Mutating a nanobody against PilT

The target is the twitching motility protein PilT from Bacillota.

Target sequence: MVTLIIGKKGSGKTKKLIEMANAAVKKSDGNVVVIEKGLKLTYDISHRARLVDIDAYGVQGMDGLYGFISGICAGNYDVTDLFIDSTLKIIGSDSAVLSSLVEKANALSELANTKILLSVSLDQNELPEGIKAEIAEI

Starting nanobody, numbered sequentially: QVQLQESGGGLVQAGGSLRLSCAASGSFDDSYIVGWYRQAPGKQRELVAVIARRFTFYADSVKGRFTISRDNAKNTVYLQMDSLRPEDTAVYYCNAFLISSGLPPYWGQGTQVTVSS

This is the structural model for those sequences.
């Protein structure tokens, strides 16, 4: 099941994501991938993780992001963990689009046997009702 | 390092077909994630199709009309574009991504596709 890191801007979501990604690197027997806008996390994330600047690929919107992460997870790379920072900046702030992304990411996670975590700038009361995700609070 | 060259663009009437090629200068196996992107005038670049090891993705706007394929022997990825529409008019780019490399994707000059009504 997909995990969401939630909270408003400045709440410590990025710090939580860094902690979880570095912990995943220690446990993983495959690849840990971190997707971000720009390469802001270079000095905070273990060099054993793979940082991906999504802006270098011109990816935007839900279809673009889903297509991109599907290629990563379905590729011949043995990806065990996938972290996405700044999710709403990539797909937009529409809650129906977020629900659709979570549904698709749950299916991808099962198909690829990959743990997927999304950082989302929302409080718990702003999440779409019935969203099928675990919540990791700061 | 892999160098990519797009080709196969041109002018075509609506309903017509084109095949784009993304040729690589070096080894270009299915460890690479290859994407086709397009940018119309005044629009942001958008993802069109992706191929990885036996996995393909298509944007909804091109599903059923476009087909991405790979020929490892020729170090080439193709985008077959059928039933072309004027809204498919754009510069088309390919890139390749290898997770282990850490290098940014290479963006060439692209190939122009123009679909006349």
């Amino acid at each position: 099941m997909v995990t969401l890191i939630i909270g408003k801007k400045g709440s410590g979501k990025t710090k939580k994501l860094i902690e979880m990604a570095n912990a995943a690197v220690k446990k993983s027997d495959g690849n840990v991938v971190v997707i971000e806008k720009g390469l802001k996390l270079t000095y905070d994330i273990s060099h054993r993780a793979r940082l991906v600047d999504i802006d270098a690929y011109g990816v935007q919107g839900m279809d673009g992001l889903y297509g991109f992460i599907s290629g990563i997870c379905a590729g011949n790379y043995d990806v065990t963990d996938l972290f996405i920072d700044s999710t709403l900046k990539i797909i937009g702030s529409d809650s129906a689009v977020l629900s659709s992304l979570v549904e698709k990411a749950n299916a991808l996670s099962e198909l690829a046997n990959t743990k997927i975590l999304l950082s989302v700038s929302l409080d718990q009361n702003e999440l779409p009702e019935g969203i099928k995700a675990e919540i990791a609070e700061i | 390092q892999v160098q990519l060259q797009e080709s196969g663009g041109g002018l075509v009437q609506a309903g017509g077909s084109l095949r784009l090629s993304c040729a690589a200068s070096g080894s270009f196996d299915d460890s690479y994630i290859v994407g086709w992107y397009r940018q119309a005038p005044g629009k942001q670049r958008e993802l069109v199709a992706v191929i990885a090891r036996r996995f393909t993705f298509y944007a909804d706007s091109v599903k059923g009309r476009f087909t991405i394929s790979r020929d490892n022997a020729k170090n080439t990825v193709y985008l077959q574009m059928d039933s072309l529409r004027p809204e498919d008019t754009a510069v088309y780019y390919c890139n390749a991504f290898l997770i282990s490399s850490g290098l940014p994707p290479y963006w060439g000059q692209g190939t122009q596709v123009t679909v006349s009504s």

All structures and binding outcomes here are predicted by modelling, not measured.

Q: The starting nanobody, our baseline, has no reliable pose to read contacts from. Would F55S in CDR2 plus P105D in CDR3 disrupt binding?

A: Yes, predicted binding is worse. The pose stays uncertain, so contacts cannot say why.

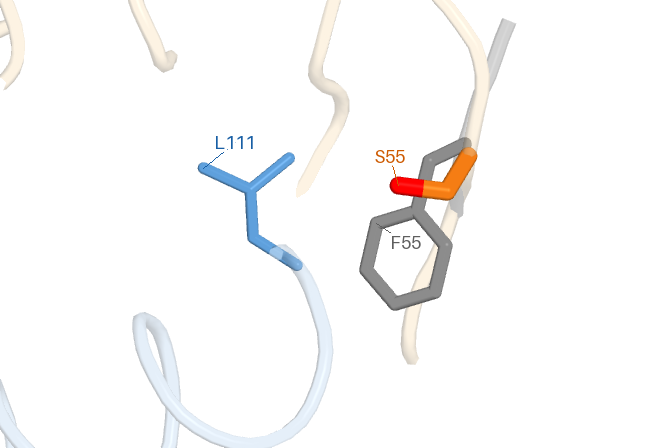
F55S near target Leu111, with the old binder overlaid on the new pose (old side chain gray, new orange, target blue). Dashes in these pictures mark polar contacts in a single prediction; some don't hold up in repeat predictions, and the text doesn't count them.

Q: Where does T56R, in CDR2 of the same unsettled design, stand against the baseline?

A: Far ahead in the prediction, and it becomes the baseline. A credible pose emerges, yet Arg56 makes no lasting target contact, so its effect may be indirect.

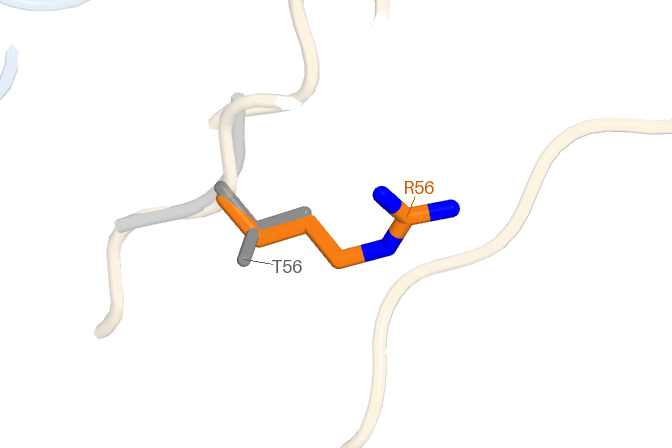
T56R, with no target residue close enough to draw.

Q: Binder Ala52 and Phe55 rest on target Gly71 and Ala74, Phe55 also on Ser70. In CDR3, Phe97 meets target Arg50, Val52, Tyr57 and Ile72. Is A52T, F55N, F97Q better, worse or the same?

A: Much worse, the model predicts, with no dependable pose. Three polar replacements probably suit this largely nonpolar surface poorly, though none can be singled out.

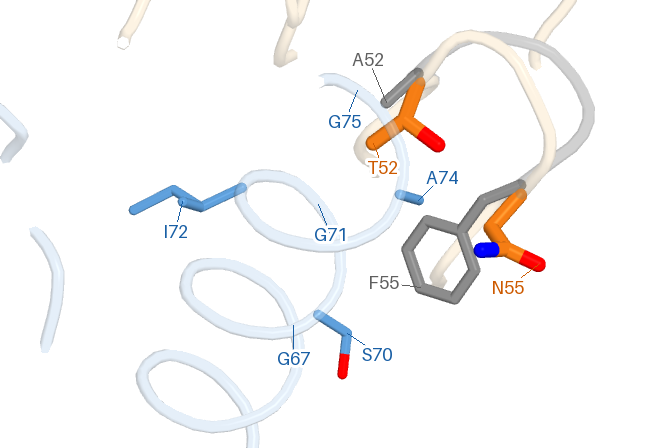
F55N and A52T overlaid on the earlier pose, near target Ser70, Gly71 and Ala74.

Q: In CDR1, Ile33 touches target Gly71 and Ile72. CDR2's Phe57 lies against target Asp63 and Gly67, and CDR3's Leu103 grazes target Arg50. Would I33A, F57Y, L103F disrupt binding?

A: Yes, it is predicted to weaken. Binder Tyr57 adds a hydrogen bond to target Asp63's backbone and Phe103 brushes target Tyr57, but Ala33 no longer reaches target Ile72. That lost packing may outweigh the gains.

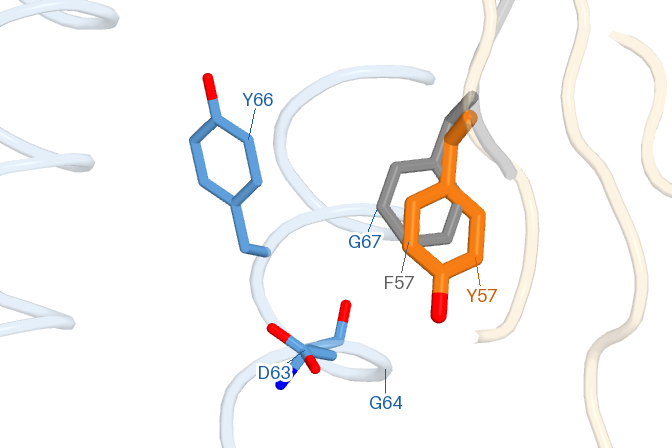
F57Y beside target Asp63, Gly64, Tyr66 and Gly67.

Q: Phe55 covers target Ser70, Gly71 and Ala74. CDR3's Ile99 meets target Asn31, Val33, Arg50 and Asn76, with a backbone hydrogen bond to Arg50. Where does F55L, I99F stand?

A: Far behind in predicted binding. Leu55 gives up target Gly71, while Phe99 keeps the same partners. The ring may fit awkwardly, but these contacts hardly explain so large a drop.

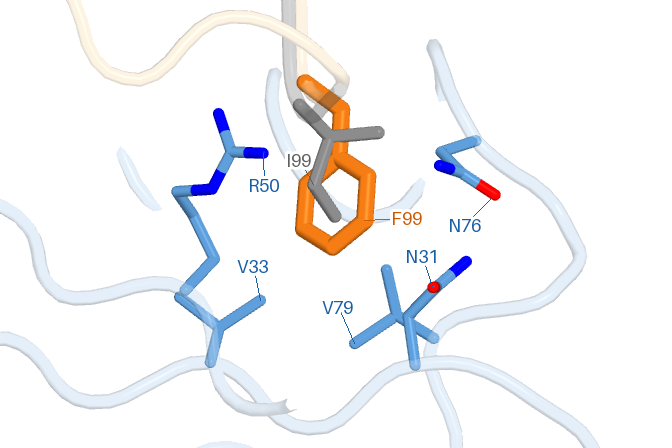
I99F among target Asn31, Val33, Arg50 and Asn76.

Q: Neither Asp29 in CDR1 nor Pro104 in CDR3 consistently touches the target. Is D29S, P104G better, worse or the same?

A: Better, by prediction, and both mutations join the baseline. Neither new residue makes steady contact, but binder Tyr37, Phe97 and Ile99 gain target Tyr57, Phe68 and Ile72 respectively, while binder Pro105 and Trp107 release target Ala56. A more flexible CDR3 may settle better against these hydrophobic residues.

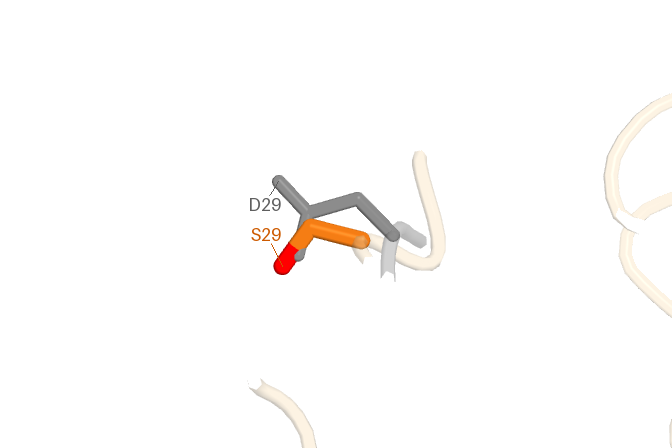
D29S, with no target residue within drawing range.

Q: In CDR3, Ser100 forms a backbone hydrogen bond with target Arg50, which Gly102 skims. Would S100R, G102D disrupt binding?

A: Yes, severely in the model. Arg100 loses that bond and only brushes target Asn31, Asn76 and Asp78, while Asp102 gets little from Arg50. The loop probably sits less well along the target's strand.

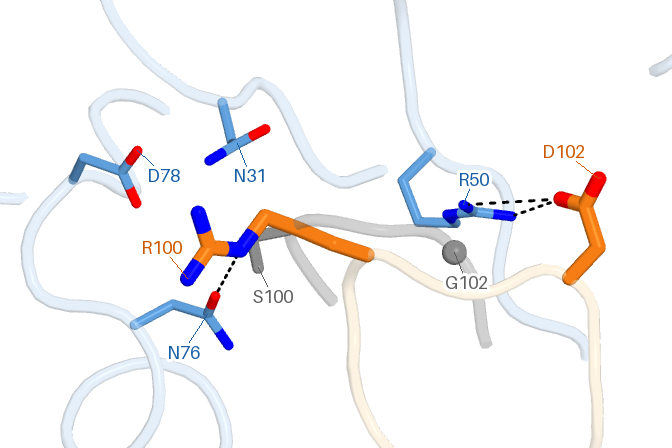
S100R and G102D near target Asn31, Arg50, Asn76 and Asp78.

Q: CDR2's Ala59 grazes target Asp63, and Phe97 nestles among target Tyr57, Phe68 and Ile72. Where does A59L, F97L stand?

A: Behind, as predicted. Leu59 has no steady partner, and Leu97 only skims target Arg50 and Tyr57. The backbone bonding to Arg50 shifts from binder Ser100 to Leu98 and Leu103. Leucine likely underfills the space the ring occupied.

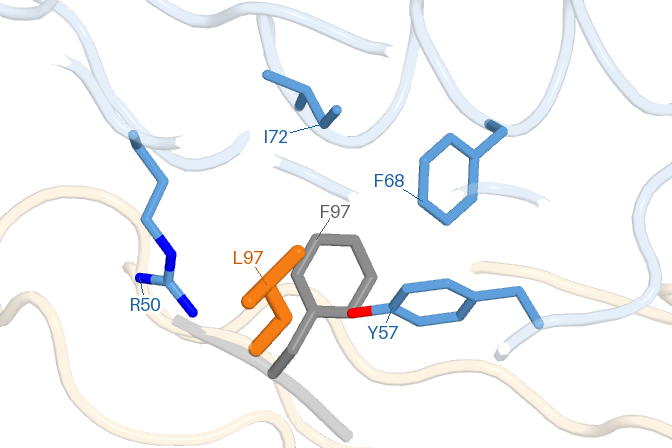
F97L with target Arg50, Tyr57, Phe68 and Ile72.

Q: Binder Ala52 sits against the target helix at Gly71 and Ala74. Is A52E better, worse or the same?

A: Far worse in the prediction, and the pose becomes unreliable. Such a close, nonpolar fit probably offers glutamate neither room nor a partner for its charge.

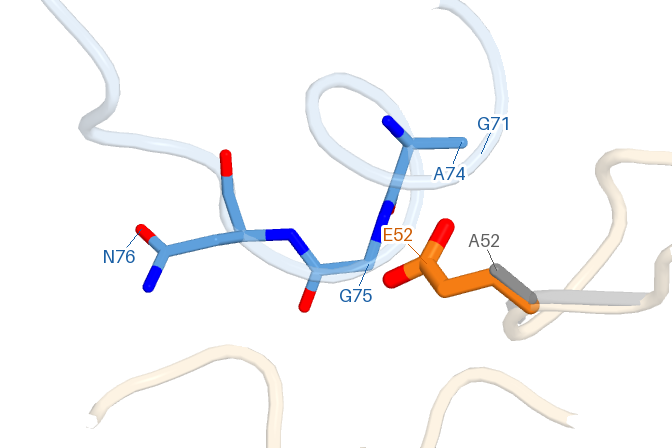
A52E overlaid on the earlier pose, by target Gly71, Ala74 and Gly75.

Q: Binder Arg56 and Leu103 have no steady contacts, while Ile99 touches target Val33, Arg50 and Ile72. Would R56T, I99L, L103E disrupt binding?

A: Yes, the predicted loss is large. Leu99 misses target Ile72, and in CDR2, Ala52 loses target Ala74 and Arg53 loses target Gly75 and Tyr77. Undoing the helpful T56R is a plausible cause, though not isolated here.

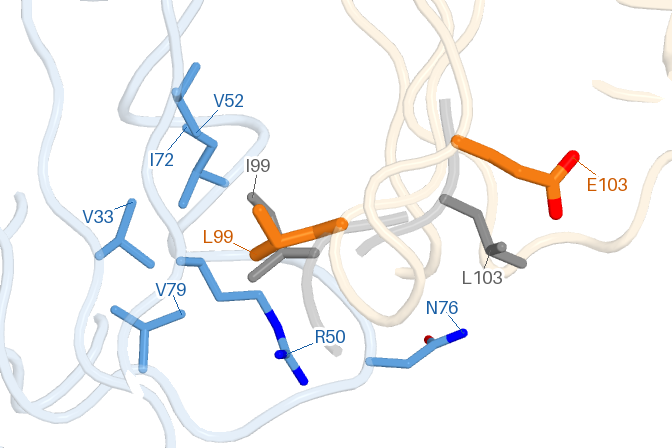
I99L and L103E with target Val33, Arg50 and Ile72.

Q: Binder Phe57 lies over target Asp63 and Gly67. Where does F57I stand?

A: Far behind in modelled binding, without a trustworthy pose. Glycine leaves an open patch on the helix, which a flat ring likely covers better than a branched chain.

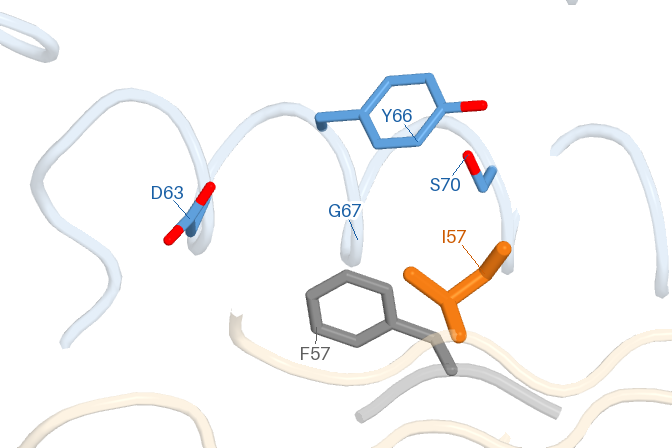
F57I near target Asp63, Tyr66 and Gly67.

Q: Phe55 spans target Ser70, Gly71 and Ala74. Binder Ala59 and Ser101 lightly touch target Asp63 and Arg50, respectively. Is F55I, A59L, S101E better, worse or the same?

A: Predicted to be worse. Ile55 keeps only target Ala74, Leu59 and Glu101 remain marginal, and binder Asp60 loses its backbone hydrogen bond to target Asp63. Thinner coverage of the helix may contribute.

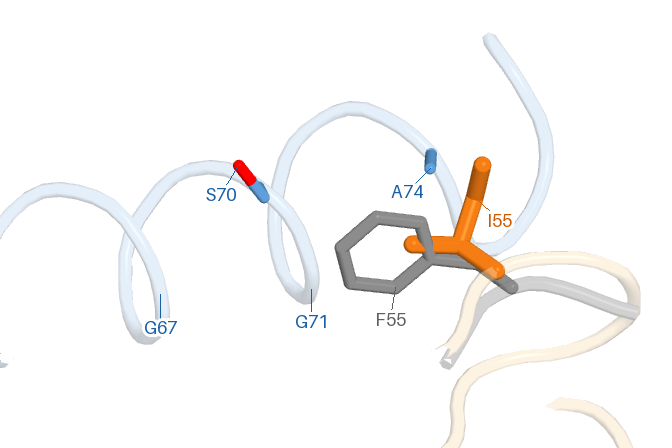
F55I beside target Ser70, Gly71 and Ala74.

Q: In CDR2, Arg54 has no steady contact, Phe55 covers target Ser70, Gly71 and Ala74, and Tyr58 grazes target Asp63. Would R54Q, F55L, Y58E disrupt binding?

A: No, predicted binding improves, and all three enter the baseline. Leu55 retains target Ser70 and Ala74, Gln54 and Glu58 hold no contacts, and binder Asp60 now leans on target Asp63. The source of the gain is unclear, but leucine's acceptance here casts suspicion on I99F in the earlier pair.

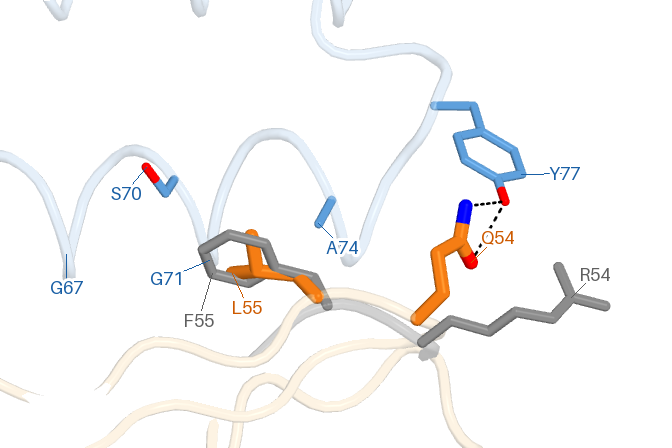
F55L and R54Q near target Ser70, Ala74 and Tyr77.

Q: Ser100 hydrogen-bonds to target Asn76 and, through the backbone, to Arg50, which binder Gly102 skims. Where does S100D, G102Y stand?

A: Behind, the model says. Asp100 touches target Asn76 but loses both bonds. Tyr102 bonds to target His47's backbone and Leu98 to target Arg50, apparently without making up the difference.

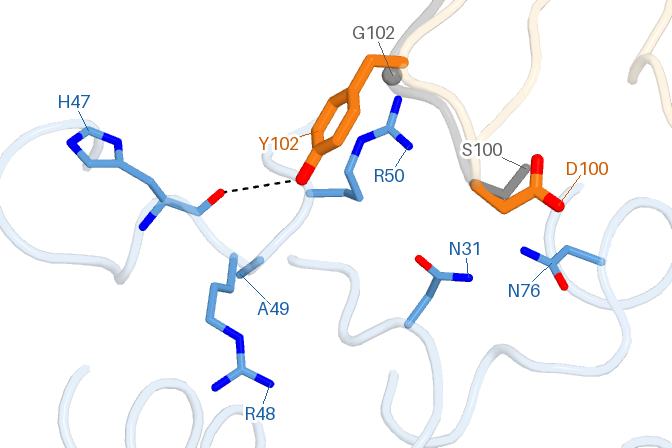
S100D and G102Y near target His47, Arg50 and Asn76.

Q: Binder Phe57 still rests on target Asp63 and Gly67. Is F57G better, worse or the same?

A: Much worse by prediction, with no convincing pose. Removing the side chain presumably leaves that helix patch uncovered.

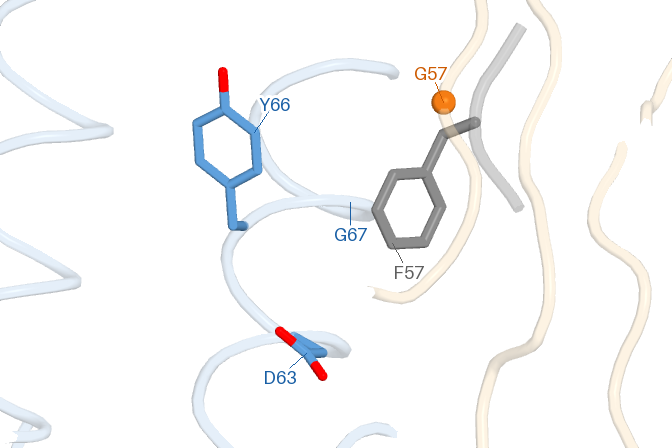
F57G by target Asp63, Tyr66 and Gly67.

Q: Binder Ile33 contacts target Gly71 and Ile72, while Gly102 just reaches target Arg50. Would I33Y, G102W disrupt binding?

A: Yes, predicted binding falls sharply. Tyr33 trades target Ile72 for Phe68, and Trp102 spreads over target Val33, Arg50, Val52 and Ile72. In the framework, Arg45 loses its hydrogen bonds to the backbone of target Ala56 and Tyr57, and Leu47 loses target Phe68. The added bulk may push the nanobody out of position.

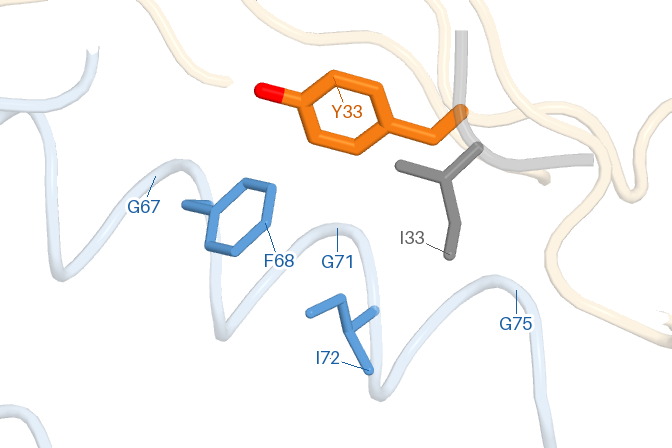
I33Y near target Phe68, Gly71 and Ile72.

Q: Binder Phe57 covers target Asp63 and Gly67, and Ala59 brushes Asp63. Where does F57L, A59S stand?

A: Far behind in the prediction, with the pose uncertain. A59S may contribute, but the result echoes F57I and F57G, suggesting that hydrophobicity alone cannot replace the ring.

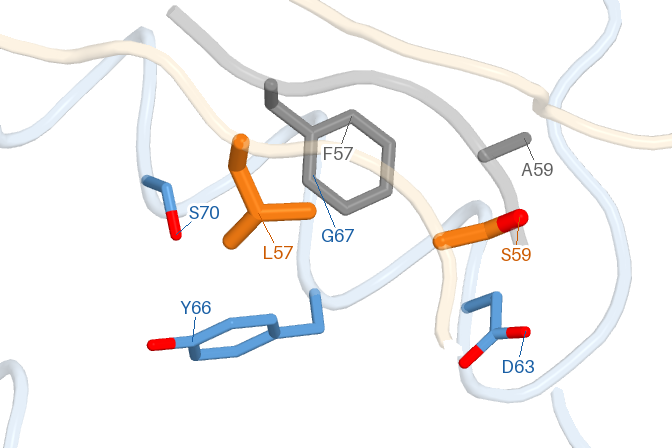
F57L and A59S near target Asp63, Tyr66 and Gly67.

The best design carries D29S, R54Q, F55L, T56R, Y58E and P104G. It is predicted to bind far better than the start, with a confidently modelled interface.

Final sequence: QVQLQESGGGLVQAGGSLRLSCAASGSFSDSYIVGWYRQAPGKQRELVAVIARQLRFEADSVKGRFTISRDNAKNTVYLQMDSLRPEDTAVYYCNAFLISSGLGPYWGQGTQVTVSS

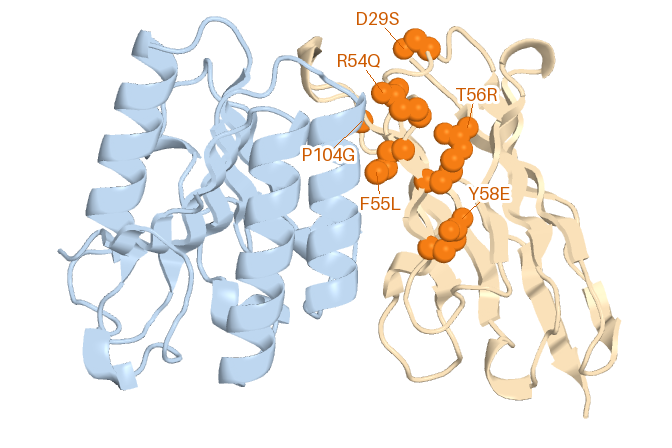
The final complex, target pale blue and binder pale orange, with mutated side chains as orange spheres.

The predictions favor close, mostly nonpolar coverage of the target helix from Asp63 to Gly75. On the binder, that means a flat aromatic ring at 57, small Ala52, medium-sized Ile33 and leucine or phenylalanine at 55, with Arg53 hydrogen-bonding to the backbone at the helix's end. In CDR3, they favor Phe97 among target Tyr57, Phe68 and Ile72, and Ile99 and Ser100 holding backbone bonds to target Arg50. Framework Tyr37, Arg45 and Trp107 gather at target Tyr57, while Leu47 covers the helix.

Arg56 is worth keeping despite its lack of contacts, as are the other accepted mutations, whose individual roles are unresolved. The predictions argue against charge at binder position 52 and against losing the ring at 57. More tentatively, since these came in combinations, they disfavor replacing Phe97 or Ile99, charging position 100, and crowding 33 and 102 with large aromatics.